Fitting a minibinder to an ABC transporter domain

A phenylalanine on a loop, next to a proline, is the landmark of this site on an ABC transporter domain-containing protein. Nearby lies a helix bearing alanine, methionine, valine and isoleucine, with arginines and a lysine around the edges. Our binder is a helical miniprotein of 64 residues. Every structure and effect described here comes from comparing computed models of the interface, and none is measured.

The target sequence: MSTGTPLTLRDITVDYRCGGDRVTVLDRVSATFPPGEMAAVVGPSGSGKSTLLGVSGLLRQPTSGTVLLGDDAVSDAPVRERDRIRRTRLGYVFQSGNLFPGLTVTDQVVAMAVIAGGKARRARPRAEELLAEVGLADQRSLRPDQLSGGQRQRVAIARALIHRPSVLLVDEPTAAVDRSRAGQLADLLHRVTVESGCVTVVATHDPEVVAVADRSLDLTNRRR

The starting binder: MKDFAEALYNFFKQDMDEEYLEKILKAKSKKEMKKVLRKFFKENFGDNEEDWEELIDKFFANYR

Computed backbone of the complex, before any changes:
Amino acid sequence: MSTGTPLTLRDITVDYRCGGDRVTVLDRVSATFPPGEMAAVVGPSGSGKSTLLGVSGLLRQPTSGTVLLGDDAVSDAPVRERDRIRRTRLGYVFQSGNLFPGLTVTDQVVAMAVIAGGKARRARPRAEELLAEVGLADQRSLRPDQLSGGQRQRVAIARALIHRPSVLLVDEPTAAVDRSRAGQLADLLHRVTVESGCVTVVATHDPEVVAVADRSLDLTNRRR
Amino acid sequence: MKDFAEALYNFFKQDMDEEYLEKILKAKSKKEMKKVLRKFFKENFGDNEEDWEELIDKFFANYR
């Protein structure tokens, strides 16, 4: 029995135009990602991993096919509704973390709750709880230039979870992290997935991330 | 100024549509960037003005 909302990709095709020619990056990719599970999306460079995340996160429209949250065909929704879904139901952890230099660690996380339509005062206790869960309880007042790469990614994870998204999308989370810490970050992603009950989809080629994922989707066979 | 605009872009790139993001990158002043942020929040969260005005102030507090 599922306690959350699955993410479904139905026949997702993405073509790019390059000098008048069409290049197919994703060719009718279908997958279902269950809530409470972490999936690794793998494949060689250029296989469409970041494109799949972008489509799944409504940052990019597919050429054809449908993205569903539960039974809702969210990729078919009007632009304003897709914008609202991104802010309220989706969390995204970019490869670079994308923290704002002038905000404290706590303010990075609280800001996302406000962007999702919540109240800062009501969000602050949860922000501090999430920061403790990601191992940053003592760094609440620091700014990004005082953090390691791994700590910045942990802030980004807490920020992406504050509004309780249905789906967490994570782009190459260990690429800028010290190799000695990559396994710990992968374990953290799995733990927060299980605890929050969200769908987590991680684009990666890091074997430590793949090893902790509950399933994988290999994009090598999804291209023509 | 360019670094500041790029930091805002990167922070908001999941949350704002491309139209707002391009205006942030093309803004010629922090005042213009604030105006874009206020428009974004007002169109989406009009009843939450105290919270998002405070957030805007925090983005700009250390940049003169």

That phenylalanine is the target's F100, and the binder's F4, A7, L8, F11, F59 and Y63 gather around it. Each candidate mutates the running best, which begins as the starting binder.

What happens with N44E, D51W and F59K together? The binder's N44 hydrogen-bonds to the target's R87, D51 to the backbone of its A120, and F59 lies against its F100 and L103. The result is a large predicted loss, with no reliable pose. Lysine in a greasy patch and bulky tryptophan at a polar contact are both plausible causes.

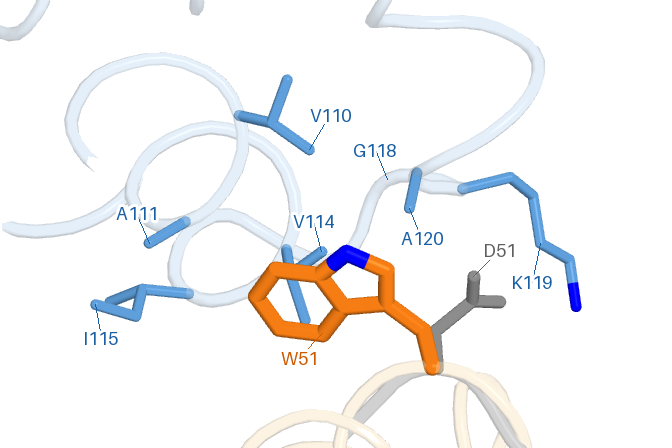
D51W, overlaid on the earlier pose near the target's V114, K119 and A120, with the old side chain gray, the new one orange and target residues blue. Each close-up shows one of several predicted models, with close polar atoms joined by dashes; the text follows the consensus of the predictions, so the two can differ.

How about K13R, E43D and N62T? K13 rests on the target's F94, while E43 grazes its R80 and N62 its G102 and R143. The set is predicted to be tolerated, and the running best stays. R13 keeps the contact with F94, probably because arginine also has a long stem to lay on a ring. D43 has no lasting partner, and T62 meets the target's G102.

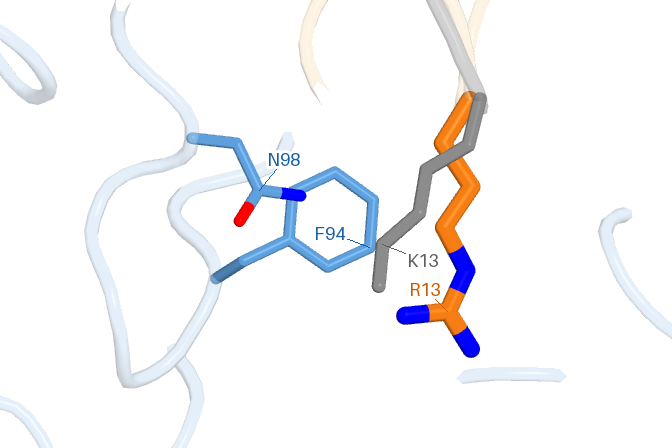
K13R beside the target's F94 and N98.

What do F11L, F41M and D47Y do? F11 nestles among the target's F100, A111, I115 and R159, F41 touches its I115, and D47 brushes its K119. This candidate ranks far lower and finds no dependable pose. Leucine may underfill the central space of F11, though the other mutations could share the blame.

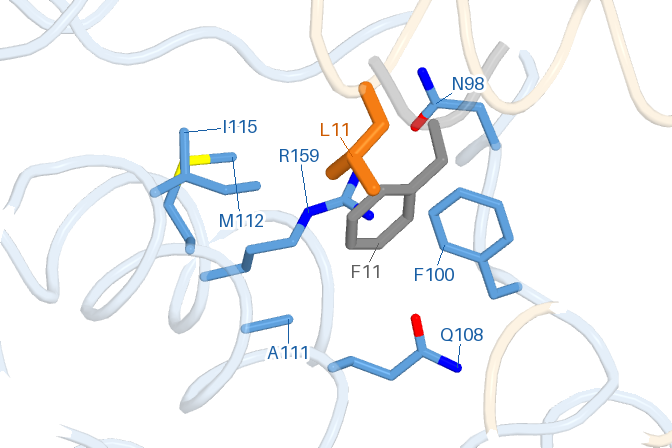
F11L among the target's F100, A111, I115 and R159.

And D15T alone? D15 sits against the target's R87, M112 and I115. The mutation is predicted to be advantageous and joins the running best. T15 keeps the same neighbors, so the likely benefit is chemical: a neutral side chain with a methyl group should suit methionine and isoleucine better than a carboxylate does.

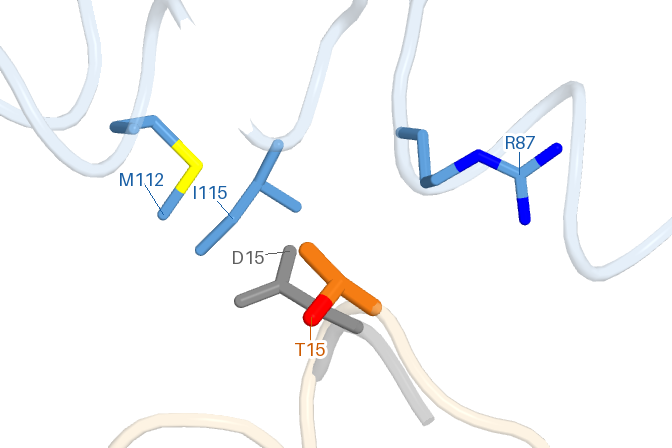
D15T with the target's R87, M112 and I115.

Where do D17M and D51Q lead? D17 lies close to the target's like-charged D83, and D51 contacts its K119 and the backbone of A120. The pair ranks much lower. M17 still touches D83, and Q51 adds a hydrogen bond to the target's G118 backbone, while the binder's N48 loses its own bond there and Q14 leaves the target's F94. Giving up an acid beside K119 may be part of the cost.

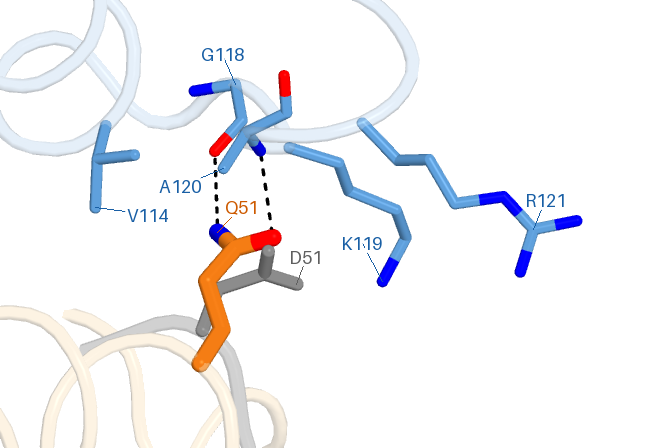
D51Q near the target's G118, K119 and A120.

What follows from F41N and L55G? F41 leans on the target's I115, and L55 covers its A111 and V114. Together they are predicted to be very damaging. Neither new residue holds a contact, and the binder's Q14 loses its backbone bond to the target's R86. Both mutations strip away hydrophobic surface, and glycine may also loosen the binder's fourth helix.

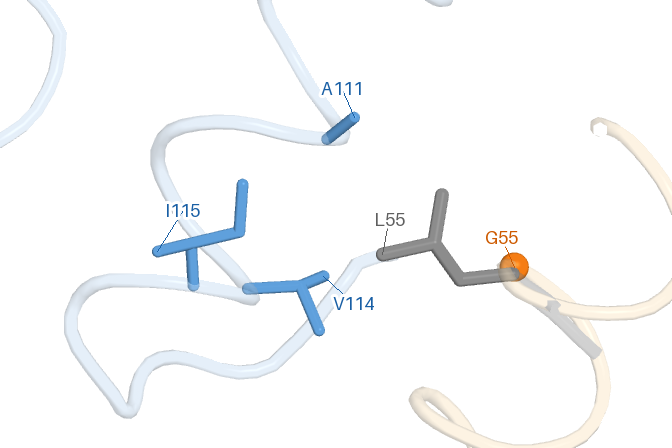
L55G opposite the target's A111, V114 and I115.

How do L55R and Y63R fare? L55 faces the target's A111 and V114, whereas Y63 now has no regular partner. The candidate ranks far lower, and the model cannot place it with confidence. A charge driven against that nonpolar helix face is the likelier explanation.

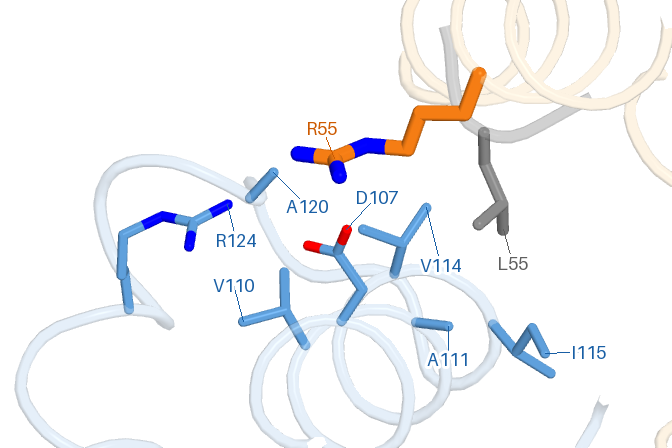
L55R, overlaid on the earlier pose near the target's D107, A111 and V114.

What comes of Q14S and F59L? Q14 makes a backbone hydrogen bond to the target's R86 and touches its Y92, F94 and M112, while F59 meets its F100 and L103. This is a predicted gain, and both are carried forward. S14 retains only F94, and the binder's L59 keeps both partners. Smaller side chains may let the surfaces settle together, but the contacts don't explain the gain or say which mutation earns it.

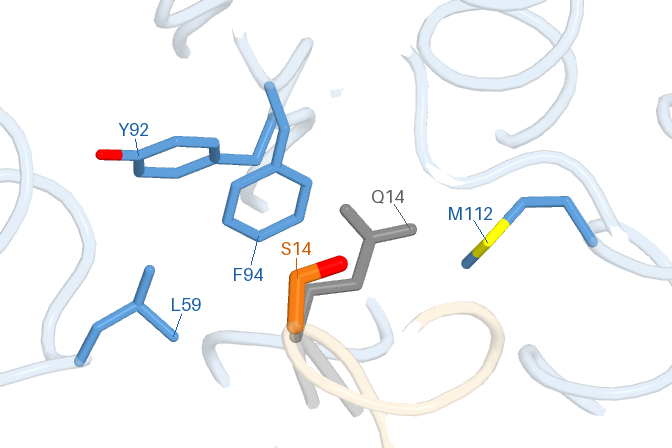
Q14S near the target's Y92, F94 and M112.

What about two acids, A7D and S14E? A7 touches the target's F100, and S14 its F94. The ranking is essentially unchanged, so neither is kept. D7 adds the target's P101, and E14 reaches its L59 and Y92 and bonds to R86 and N98. Meanwhile the binder's N10 and K13 lose their hold on N98 and F94, so the changes may cancel.

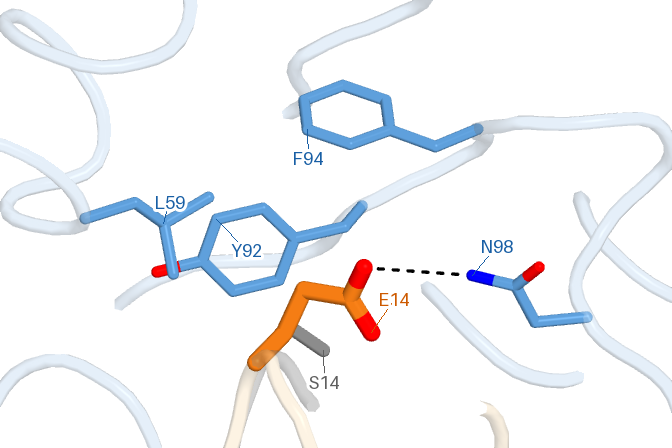
S14E among the target's L59, Y92, F94 and N98.

What is the effect of N10Y, L55A and N62D? N10 has a backbone hydrogen bond with the target's N98, L55 lies on its A111 and V114, and N62 skims its R143. A large predicted loss follows. Y10 preserves the bond and D62 drifts free, while A55 only grazes V114. Alanine suits helices, so missing hydrophobic bulk is the leading suspect.

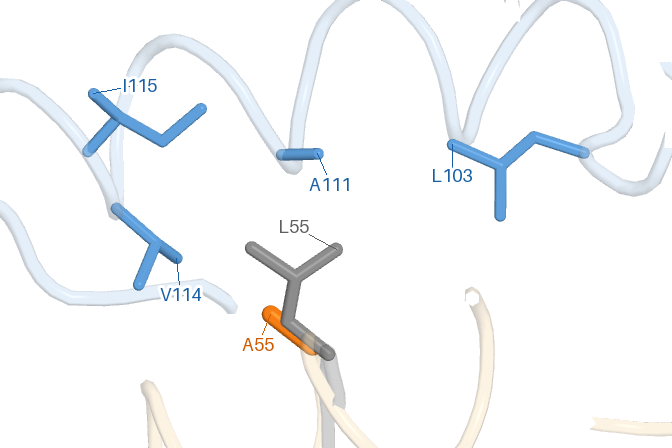
L55A facing the target's A111 and V114.

How does the binder take K13Q, F45M and L55Y? K13 lies on the target's F94, F45 spans its R87 and I115 through G117, and L55 meets its A111 and V114. This candidate ranks far below the running best. Q13 keeps F94, and M45 keeps only R87 and I115. Y55 extends to the target's D107, against which the binder's K58 no longer packs, suggesting that tyrosine crowds the spot.

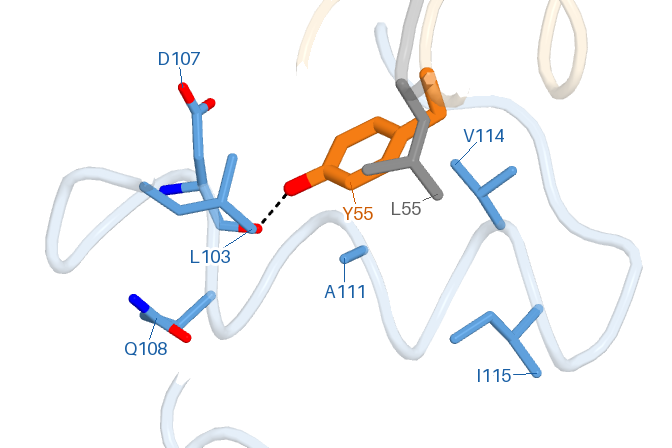
L55Y with the target's D107, A111 and V114.

Do A7N and S29T matter? A7 borders the target's F100, and S29 makes no consistent contact. They are predicted to be tolerated but are not adopted. N7 touches both F100 and P101, and T29 stays off the interface. Position 7 seems open enough to accept a small polar group.

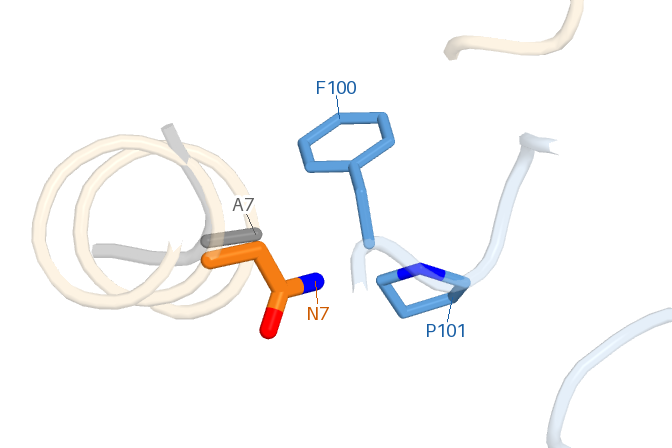
A7N beside the target's F100 and P101.

What does L59P do by itself? The binder's L59, in its fourth helix, rests on the target's F100 and L103. The mutation is predicted to be highly damaging. P59 still touches both, but the binder's L55 loses the target's V114, and F45 loses its A116. Proline lacks a backbone amide hydrogen and probably distorts the helix.

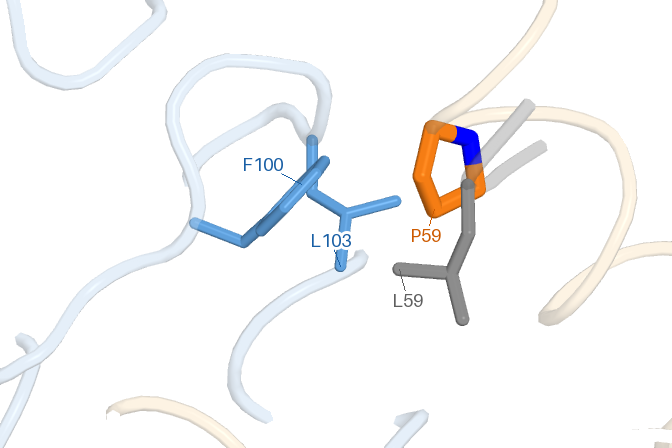
L59P against the target's F100 and L103.

What of D17S and D51E? D17 neighbors the target's D83, and D51 contacts its V114, K119 and A120. The candidate ranks about level, leaving the running best in place. S17 makes a backbone hydrogen bond with D83, and E51 keeps K119 and A120 but not V114. The contrast with tryptophan and glutamine fits a preference for an acid at 51, though each came with other mutations.

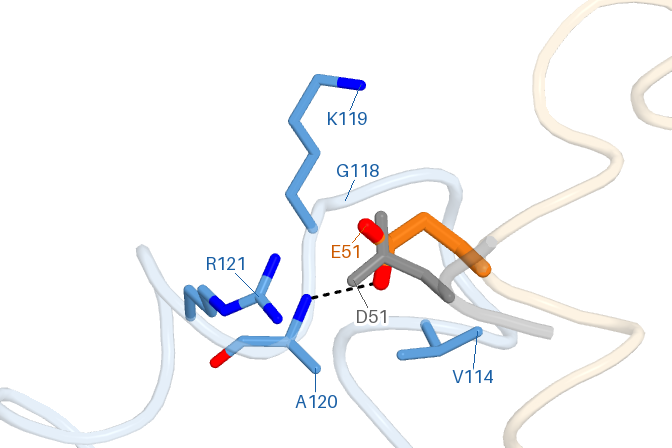
D51E near the target's V114, K119 and A120.

How do K13G, N44A and R64Q play out? K13 lies across the target's F94, N44 hydrogen-bonds to its R87, and R64 has no steady partner. This candidate ranks lower. G13 leaves F94, A44 scarcely reaches R87, and Q64 remains unengaged, while the binder's N48 loses its bond to the target's G118. Trimming two contacting side chains probably accounts for the drop.

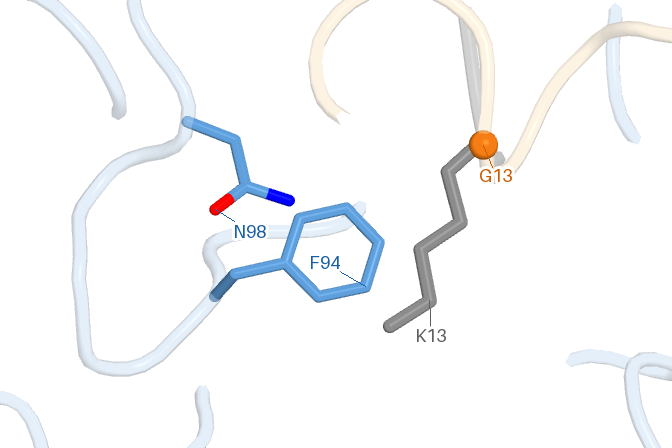
K13G beside the target's F94 and N98.

What happens with D17P, F45V and N48L? D17 adjoins the target's D83, F45 covers its R87 and I115 through G117, and N48 hydrogen-bonds to its G118 and K119. The trio is predicted to be advantageous and becomes the running best. P17 touches D83 without repulsion, V45 keeps only R87, and L48 lies along G118 and K119. Proline may steady the binder's loop, and leucine may suit the lysine's nonpolar stem, but no mutation can be credited alone.

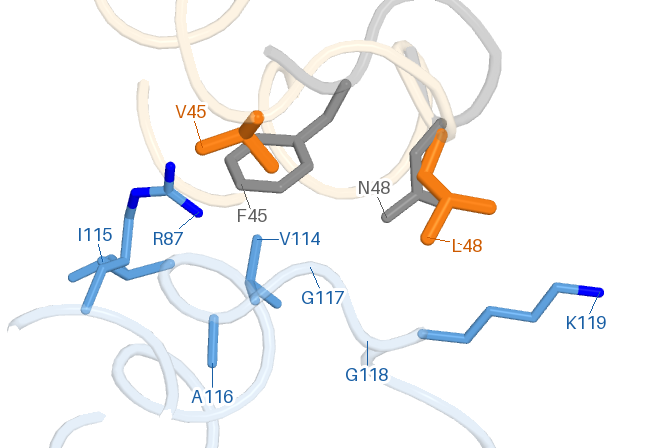
F45V and N48L near the target's R87, I115, G118 and K119.

That candidate is the overall best. Carrying Q14S, D15T, D17P, F45V, N48L and F59L, it ranks far higher than the start and has a confidently predicted interface.

The final binder: MKDFAEALYNFFKSTMPEEYLEKILKAKSKKEMKKVLRKFFKENVGDLEEDWEELIDKLFANYR

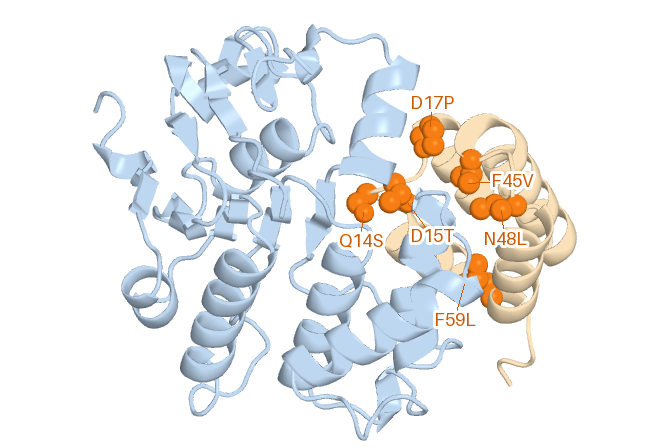
The final complex, with the target pale blue, the binder pale orange and side chains that differ from the start as orange spheres.

The predictions favor a hydrophobic center, with the binder's F4, L8, F11 and L59 around the target's F100, F12 and F41 on its I115, and L55 over its A111 and V114. Leucine looks best sized at 55, where smaller, aromatic and charged replacements all appear in large losses, always alongside other mutations. The clearest single preference is threonine over aspartate at 15, beside the target's M112 and I115.

Around that center, the models favor a long side chain at binder position 13 for the target's F94 and an acid at 51 near its K119, and they retain the salt bridge from the binder's K58 to the target's D107. Serine at 14 works in combination with leucine at 59, as do proline at 17, valine at 45 and leucine at 48 as a group, while position 7 is forgiving. The predictions argue against charges in the hydrophobic center, thinning out that center, and proline in the fourth helix.